# Nanobody design against a DUF721 domain protein

The starting design is a 112-residue nanobody (VHH) for which modelling finds no reliable way of sitting on its target, a DUF721 domain-containing protein from a Saprospiraceae bacterium.

Target: MKKNNEQKLNEILAEFKNQKQLKSNLIKKDIMQAWENIFGDFIKSYTLELRYIDNTVIVKLNSSSLKKELMMNRQKILDQLRQRLPELKIHDIEIR

Starting design: EVQLVESGGGLVQAGGSLRLSCVASGIIISGRTMAWYRQPPGNERDWVATILGSNTHYADSVKGRFTVSRDNAKNTLYLQMNSLEPEDTATYYCWDAAGQIWGQGTLVTVSS

Co-folded model of the target and the binder:
């Protein structure tokens, strides 16, 4: 069966989107591993969400006291993430 | 200047107990996230235990045998180690999460 031009374009765009999603998931996994290596396994239960958008790591924590502690030393944490994941060229970290 | 100074290490027979201390200066440890790590001879530094506020967390290898606690009046973090095994032989380090500060370590040797 022949596919029309619109169907073929939609399949190409879907494949492109799937490749971007896979790369994004692998990057998140690498950042989460570095996060756990820096702080220890306990941090996993305090980390509600980890995202990587526009070369910025976004971490949401379920403890306001832990968030406050880590925000005070945000630059040191950013430096450790950059050292462990130099290929990502992480620009910033936000601790929410 | 923030400093963490560990003490209480030594030689102990398997099955024995030790209590490590980490005295902090330059910060008040009450409510802070603090941890113990250990570095076995020739190996990487491994996480042991964390205290965050009133919550405690332990590596699987030490659960039920080790207890992390603190005395806010003395500004001191403790690690009570019971039922020690030769595999617990390591240099033990105190760690401050927010400051990313390490102590100098105290050596624990567990003989069979």
């Amino acid at each position: 069966m022949k596919k029309n031009n619109e169907q073929k374009l939609n399949e190409i765009l879907a494949e492109f989107k799937n490749q971007k999603q896979l790369k994004s998931n692998l990057i998140k996994k690498d950042i989460m591993q570095a996060w756990e290596n820096i702080f220890g396994d306990f941090i996993k239960s305090y980390t509600l969400e980890l995202r990587y958008i526009d070369n910025t790591v976004i971490v949401k924590l379920n403890s306001s006291s832990l968030k406050k502690e880590l925000m005070m030393n945000r630059q040191k944490i950013l430096d450790q993430l950059r050292q462990r994941l130099p290929e990502l060229k992480i620009h910033d970290i936000e601790i929410r | 200047e923030v400093q963490l100074v560990e003490s209480g290490g030594g030689l102990v027979q398997a099955g024995g107990s030790l209590r490590l201390s980490c005295v902090a200066s330059g910060i008040i440890i009450s409510g802070r996230t603090m941890a113990w790590y250990r570095q076995p001879p020739g190996n990487e530094r491994d996480w042991v235990a964390t205290i965050l506020g009133s919550n405690t967390h332990y590596a699987d290898s030490v659960k039920g045998r080790f207890t992390v606690s603190r005395d806010n009046a003395k500004n001191t973090l403790y690690l009570q180690m019971n039922s020690l095994e030769p595999e617990d032989t390591a240099t033990y380090y105190c760690w401050d999460a927010a400051g990313q500060i390490w102590g100098q370590g105290t050596l624990v040797t567990v003989s069979s």

Every structure and outcome here comes from computation, not measurement. Each round mutates the binder and compares it with the parent, the best design so far. Numbering runs sequentially along each chain, not by an antibody scheme.

## The CDR loops

Round 1 makes Arg32Gln in CDR1, where the arginine has no assignable contacts. Assuming the binder acquires it, the complex is predicted to be less stable. The variant also lacks a reliable pose, so the cost of removing the charge is unexplained.

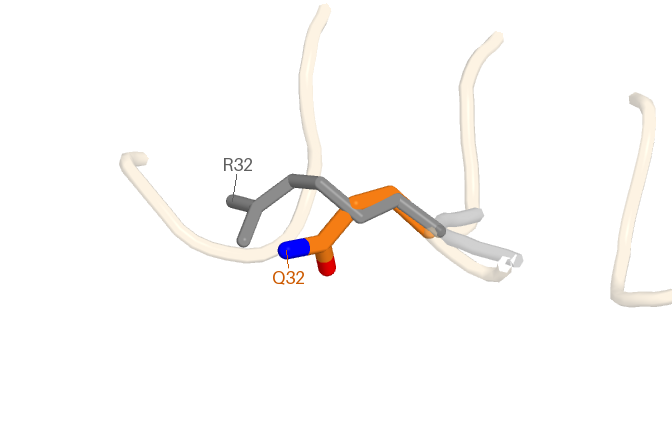
Arg32Gln, with the old binder overlaid on the new pose, in the colours used for all close-ups: old side chain gray, new one orange and target residues blue, though none is near enough to draw here. Here and below, any dashes link polar atoms that lie close in one sampled model; the text goes by what most predictions agree on, which may be fewer bonds.

Round 2 tries Leu52Val in CDR2, whose partners are likewise unknown. Were the binder to take it on, the expected result would be no real change in binding. The pose stays uncertain, and the leucine is kept.

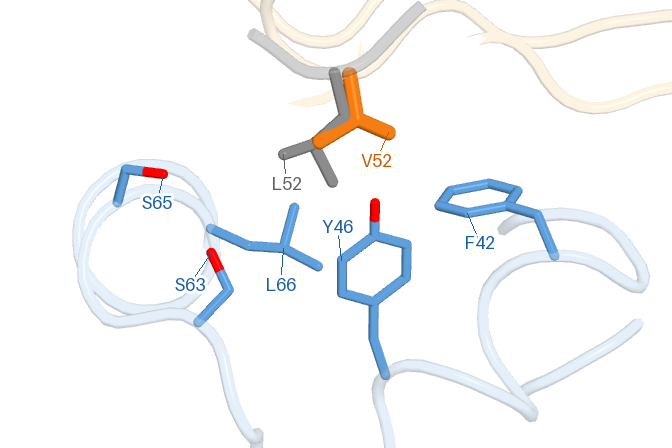
Leu52Val with target Phe42, Tyr46, Ser63, Ser65 and Leu66.

Round 3 removes that side chain with Leu52Gly. The predicted binding call is a loss. No dependable pose emerges, though glycine may make the loop too flexible or remove useful bulk.

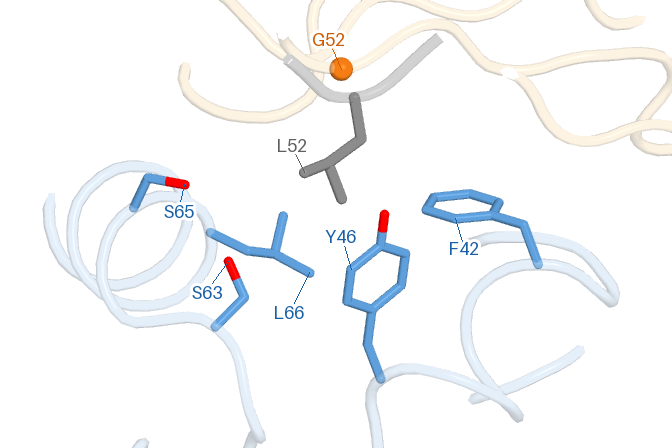
Leu52Gly with target Phe42, Tyr46 and Leu66.

Round 4 makes Leu52His + Ala97Leu in CDR2 and CDR3, again with no known contacts beforehand. As a result, predicted affinity increases, and this design becomes the parent. It has a defined pose: His52 lies against target Tyr46, Ser65 and Leu66 and hydrogen-bonds to Ser63 and Ser65. Leu97 nestles among target Phe39, Phe42, Leu66, Glu69 and Leu70. A leucine plausibly suits this largely hydrophobic helical patch, but the two mutations share the credit.

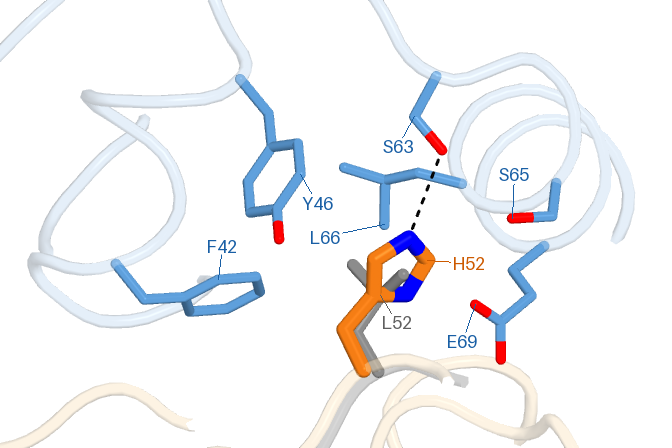
Leu52His with target Tyr46, Ser63, Ser65 and Leu66.

## Around target Phe42, Tyr46 and Glu69

Round 5 tests Arg32His, where the arginine only grazes target Glu69. With this mutation, the modelled complex is about as stable as before, and the parent stays. Histidine brushes the same glutamate, while binder Ala98 loses its packing there. Position 32 appears peripheral.

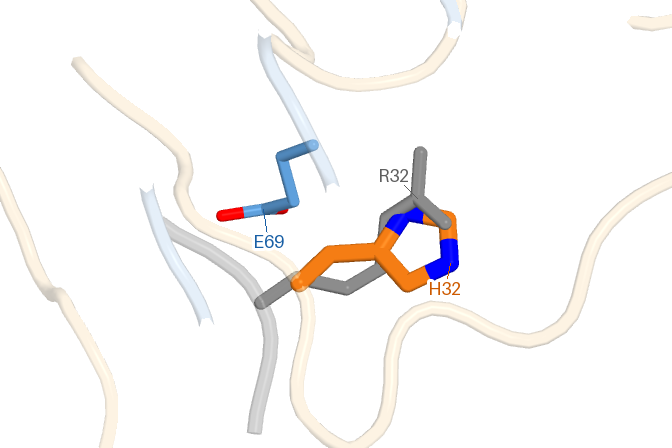
Arg32His with target Glu69.

Round 6 makes His57Phe in CDR2. The histidine rests on target Phe42 and Tyr46 and hydrogen-bonds to the latter. Were the binder to adopt phenylalanine, the predicted result would be a large improvement in binding, so it is carried forward. Phe57 keeps both ring partners without the hydrogen bond, and binder Trp47 comes off target Phe42. A less polar ring is probably easier to bury against these aromatics.

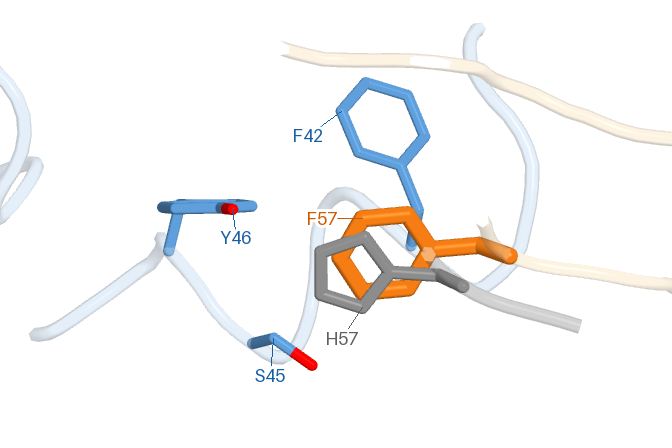
His57Phe with target Phe42, Ser45 and Tyr46.

Round 7 combines Thr33Gly + Ala98Asn. Thr33, in CDR1, contacts target Phe42 and hydrogen-bonds to Glu69 through both side chain and backbone. Ala98, in CDR3, touches target Glu69, and its backbone bonds to Asn73. The computed binding call is a large loss, and the pose becomes unreliable. Removing the threonine hydroxyl or crowding the alanine's site could each be responsible.

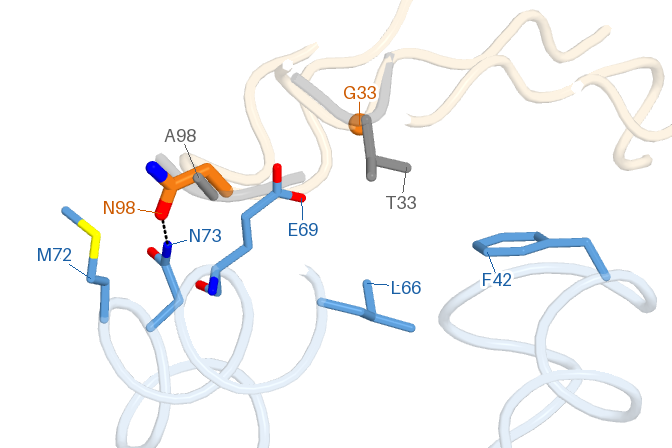
Thr33Gly + Ala98Asn with target Phe42, Glu69, Met72 and Asn73.

Round 8 tries His52Ile, replacing a ring that sits against target Tyr46 and Leu66. As a result, predicted affinity falls sharply. The binder shifts, putting Ile52 on target Phe39, Glu69 and Leu70, and binder Thr33 trades Phe42 for Phe39 and loses both bonds to Glu69. Histidine's flat, polar ring may hold the binder in register in a way that branched isoleucine cannot.

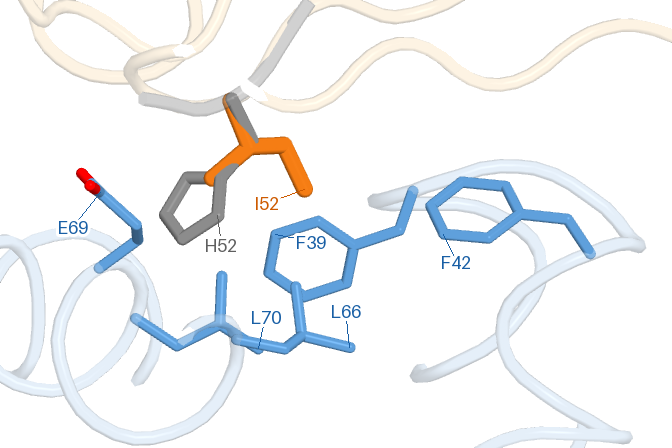
His52Ile with target Phe39, Glu69 and Leu70, the old binder overlaid on the new pose.

Round 9 revisits Arg32His on the parent carrying Phe57, with the arginine still at the fringe of target Glu69. Assuming the binder acquires it, the complex is predicted to be less stable. His32 is just as marginal, while binder Leu97 leaves target Leu66 and gains a backbone bond to Asn73. These contacts do not clearly explain the difference from round 5, though a weak attraction between arginine and glutamate may matter.

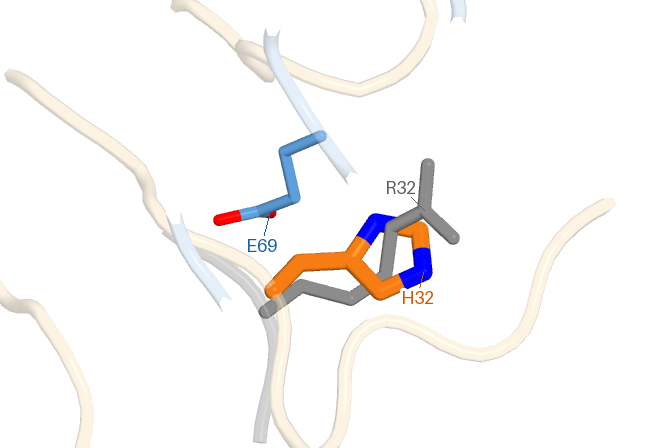
Arg32His on the Phe57 parent, with target Glu69.

## The patch between target Phe39 and Leu70

Round 10 makes Leu97Val, where the leucine reaches target Phe39, Phe42, Leu66, Glu69 and Leu70. Were the binder to take it on, the expected result would be a large loss of binding. Valine retains only Phe39, and although binder Trp47 picks up Phe42, the shorter side chain probably leaves the patch underfilled.

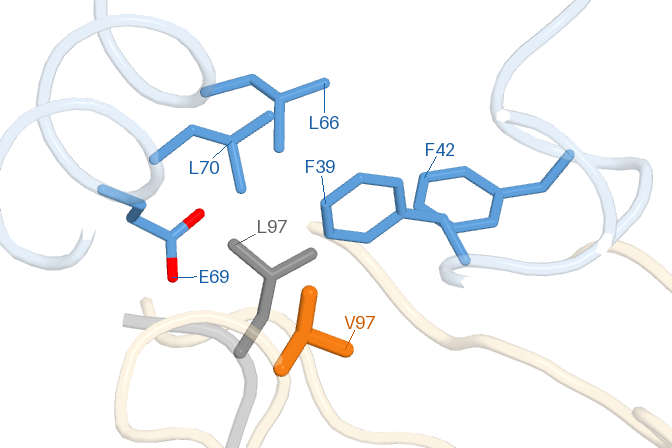
Leu97Val with target Phe39, Phe42, Leu66, Glu69 and Leu70.

Round 11 pairs His52Tyr + Leu97Met, changing the ring on target Tyr46 and Leu66 along with the leucine in the patch. The predicted binding call is a loss. Tyr52 keeps those partners and hydrogen-bonds to target Ser63 and Ser65, while Met97 keeps the hydrophobic partners but misses Glu69. Binder Gln100 gains a bond to target Gln80, and binder Asn55 loses one to Tyr46. Extra hydrogen bonds evidently guarantee nothing, and neither mutation can be blamed alone.

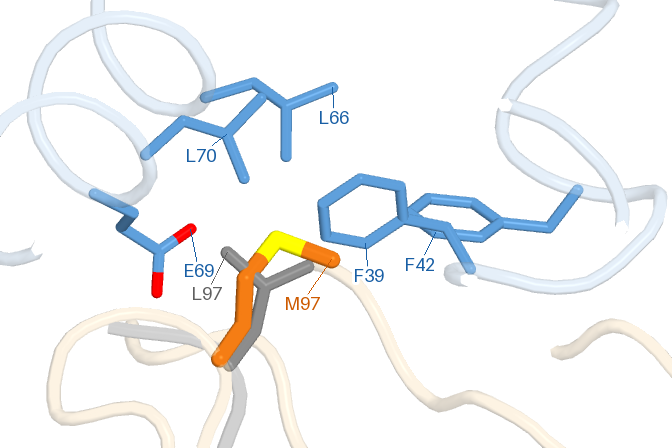
Leu97Met with target Phe39, Phe42, Leu66, Glu69 and Leu70.

Round 12 introduces Thr50Trp in CDR2, where the threonine meets target Phe42. As a result, computed affinity drops steeply. No trustworthy pose remains, suggesting there is no room for an indole here.

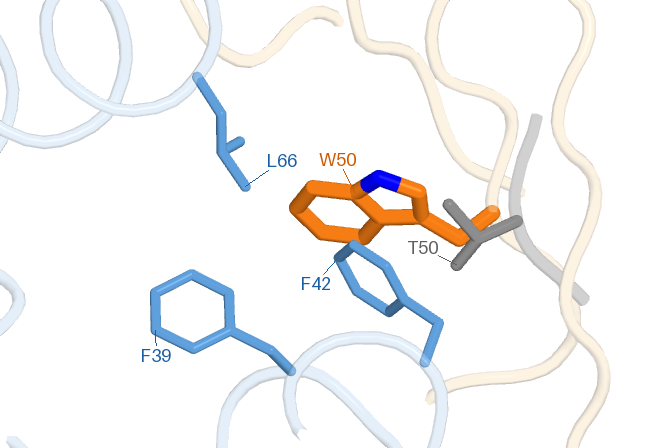
Thr50Trp with target Phe39, Phe42 and Leu66.

Round 13 tests Leu97Phe at the leucine lodged between target Phe39 and Leu70. With it, the modelled complex is much less stable and has no settled pose. The rigid ring is probably too bulky, which, together with the valine result, points to a site selective for size and shape.

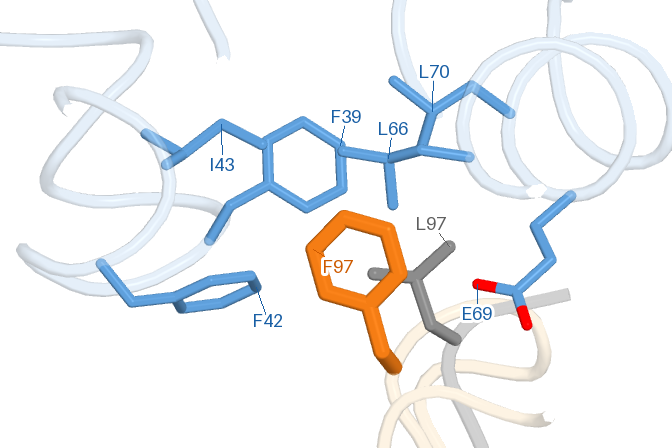
Leu97Phe with target Phe39, Phe42, Leu66 and Leu70.

Round 14 makes Thr33Arg, replacing the threonine that touches target Phe42 and bonds to Glu69. Were the binder to adopt it, the predicted result would be far weaker binding. The pose is again uncertain. Arginine complements glutamate in charge, but it is likely too long for this spot.

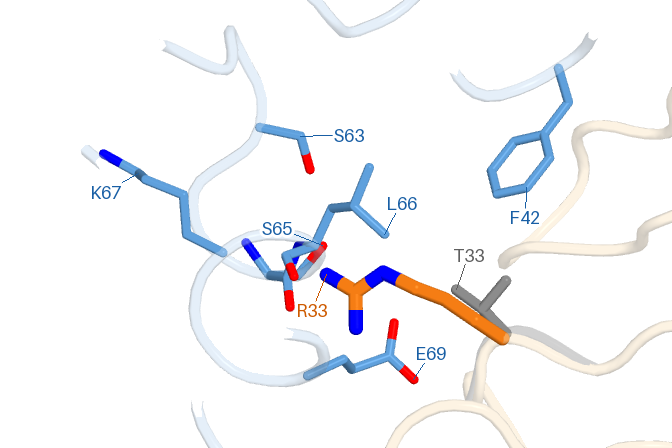
Thr33Arg laid onto the parent's pose, with target Phe42, Leu66, Lys67 and Glu69.

## The flanks at target Asn73 and Tyr46

Round 15 tries Gln100Trp in CDR3, where the glutamine lies along target Asn73 and Lys76. The predicted binding call is a large gain, making this the parent. Trp100 keeps both contacts and extends to target Phe39 and Ile77. Binder Trp47 also reaches Phe39, while binder Leu97 gives up Leu66 and gains a backbone bond to Asn73. The broad indole probably covers hydrophobic surface that glutamine leaves open.

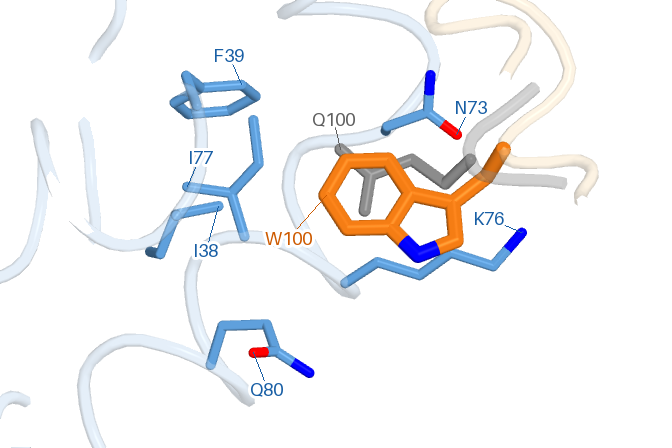
Gln100Trp with target Phe39, Asn73, Lys76 and Ile77.

Round 16 combines Phe57Tyr + Gly99Arg. Phe57 contacts target Phe42, Ser45 and Tyr46, while Gly99 in CDR3 skims Asn73. As a result of the pair, predicted affinity roughly holds, and neither is kept. Tyr57 loses Ser45 but hydrogen-bonds to Tyr46, and Arg99 only brushes Asn73 and Lys76. Both may be tolerated, or their effects may cancel.

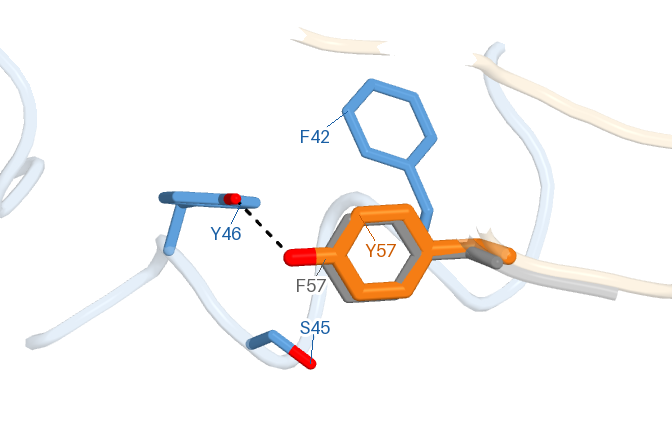
Phe57Tyr with target Phe42, Ser45 and Tyr46.

Round 17 makes Asn55Val in CDR2, where the asparagine hydrogen-bonds to target Tyr46. Assuming the binder acquires it, the complex is expected to be about as stable as before, so the parent stands. Valine makes only glancing contact with the tyrosine, suggesting that the bond contributes little.

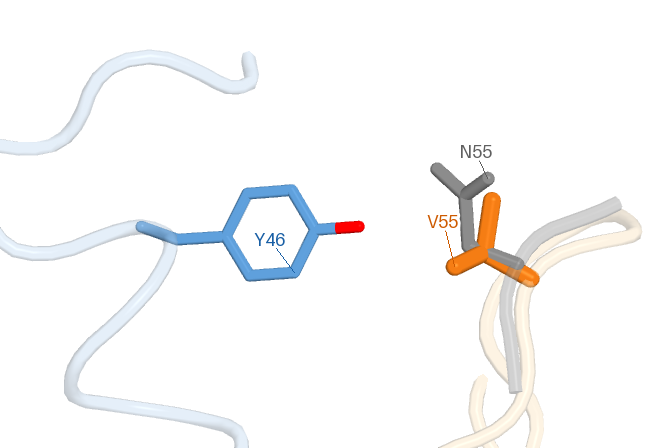
Asn55Val with target Tyr46.

## What the target wants

The best design comes from round 15 and carries Leu52His + His57Phe + Ala97Leu + Gln100Trp. It has a confidently modelled interface and is predicted to bind far better than the start.

Final design: EVQLVESGGGLVQAGGSLRLSCVASGIIISGRTMAWYRQPPGNERDWVATIHGSNTFYADSVKGRFTVSRDNAKNTLYLQMNSLEPEDTATYYCWDLAGWIWGQGTLVTVSS

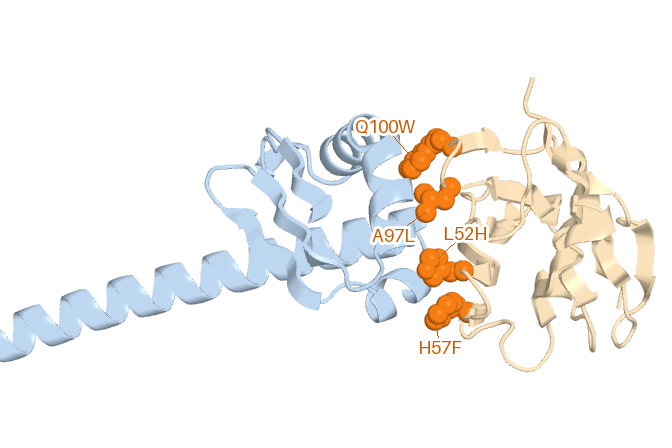
The final complex, with the target pale blue, the binder pale orange and side chains that differ from the start as orange spheres.

The predictions favor covering the target's helical face with hydrophobic side chains matched to the available space. On the binder, that means leucine at 97 against target Phe39 and Leu70, tryptophan at 100 reaching Phe39 and Ile77, and phenylalanine at 57 against Phe42 and Tyr46. Binder Trp47 and Trp95 also contact target Phe39, but neither is varied.

Among polar residues, the predictions favor histidine at 52, beside target Tyr46 and Leu66 and bonded to Ser63. They also favor small threonines at 33 and 50, with Thr33 bonded to target Glu69. Ala98 and Arg32 are best retained, on less direct evidence, while position 55 looks permissive.

The changes predicted to hurt most are bulk at 33 or 50, valine or phenylalanine at 97, isoleucine at 52, and Thr33Gly + Ala98Asn together. Binder Asp60 sits near the like-charged target Asp41, a possible repulsion that remains untested. Overall, the models reward close-fitting hydrophobic packing more consistently than added hydrogen bonds.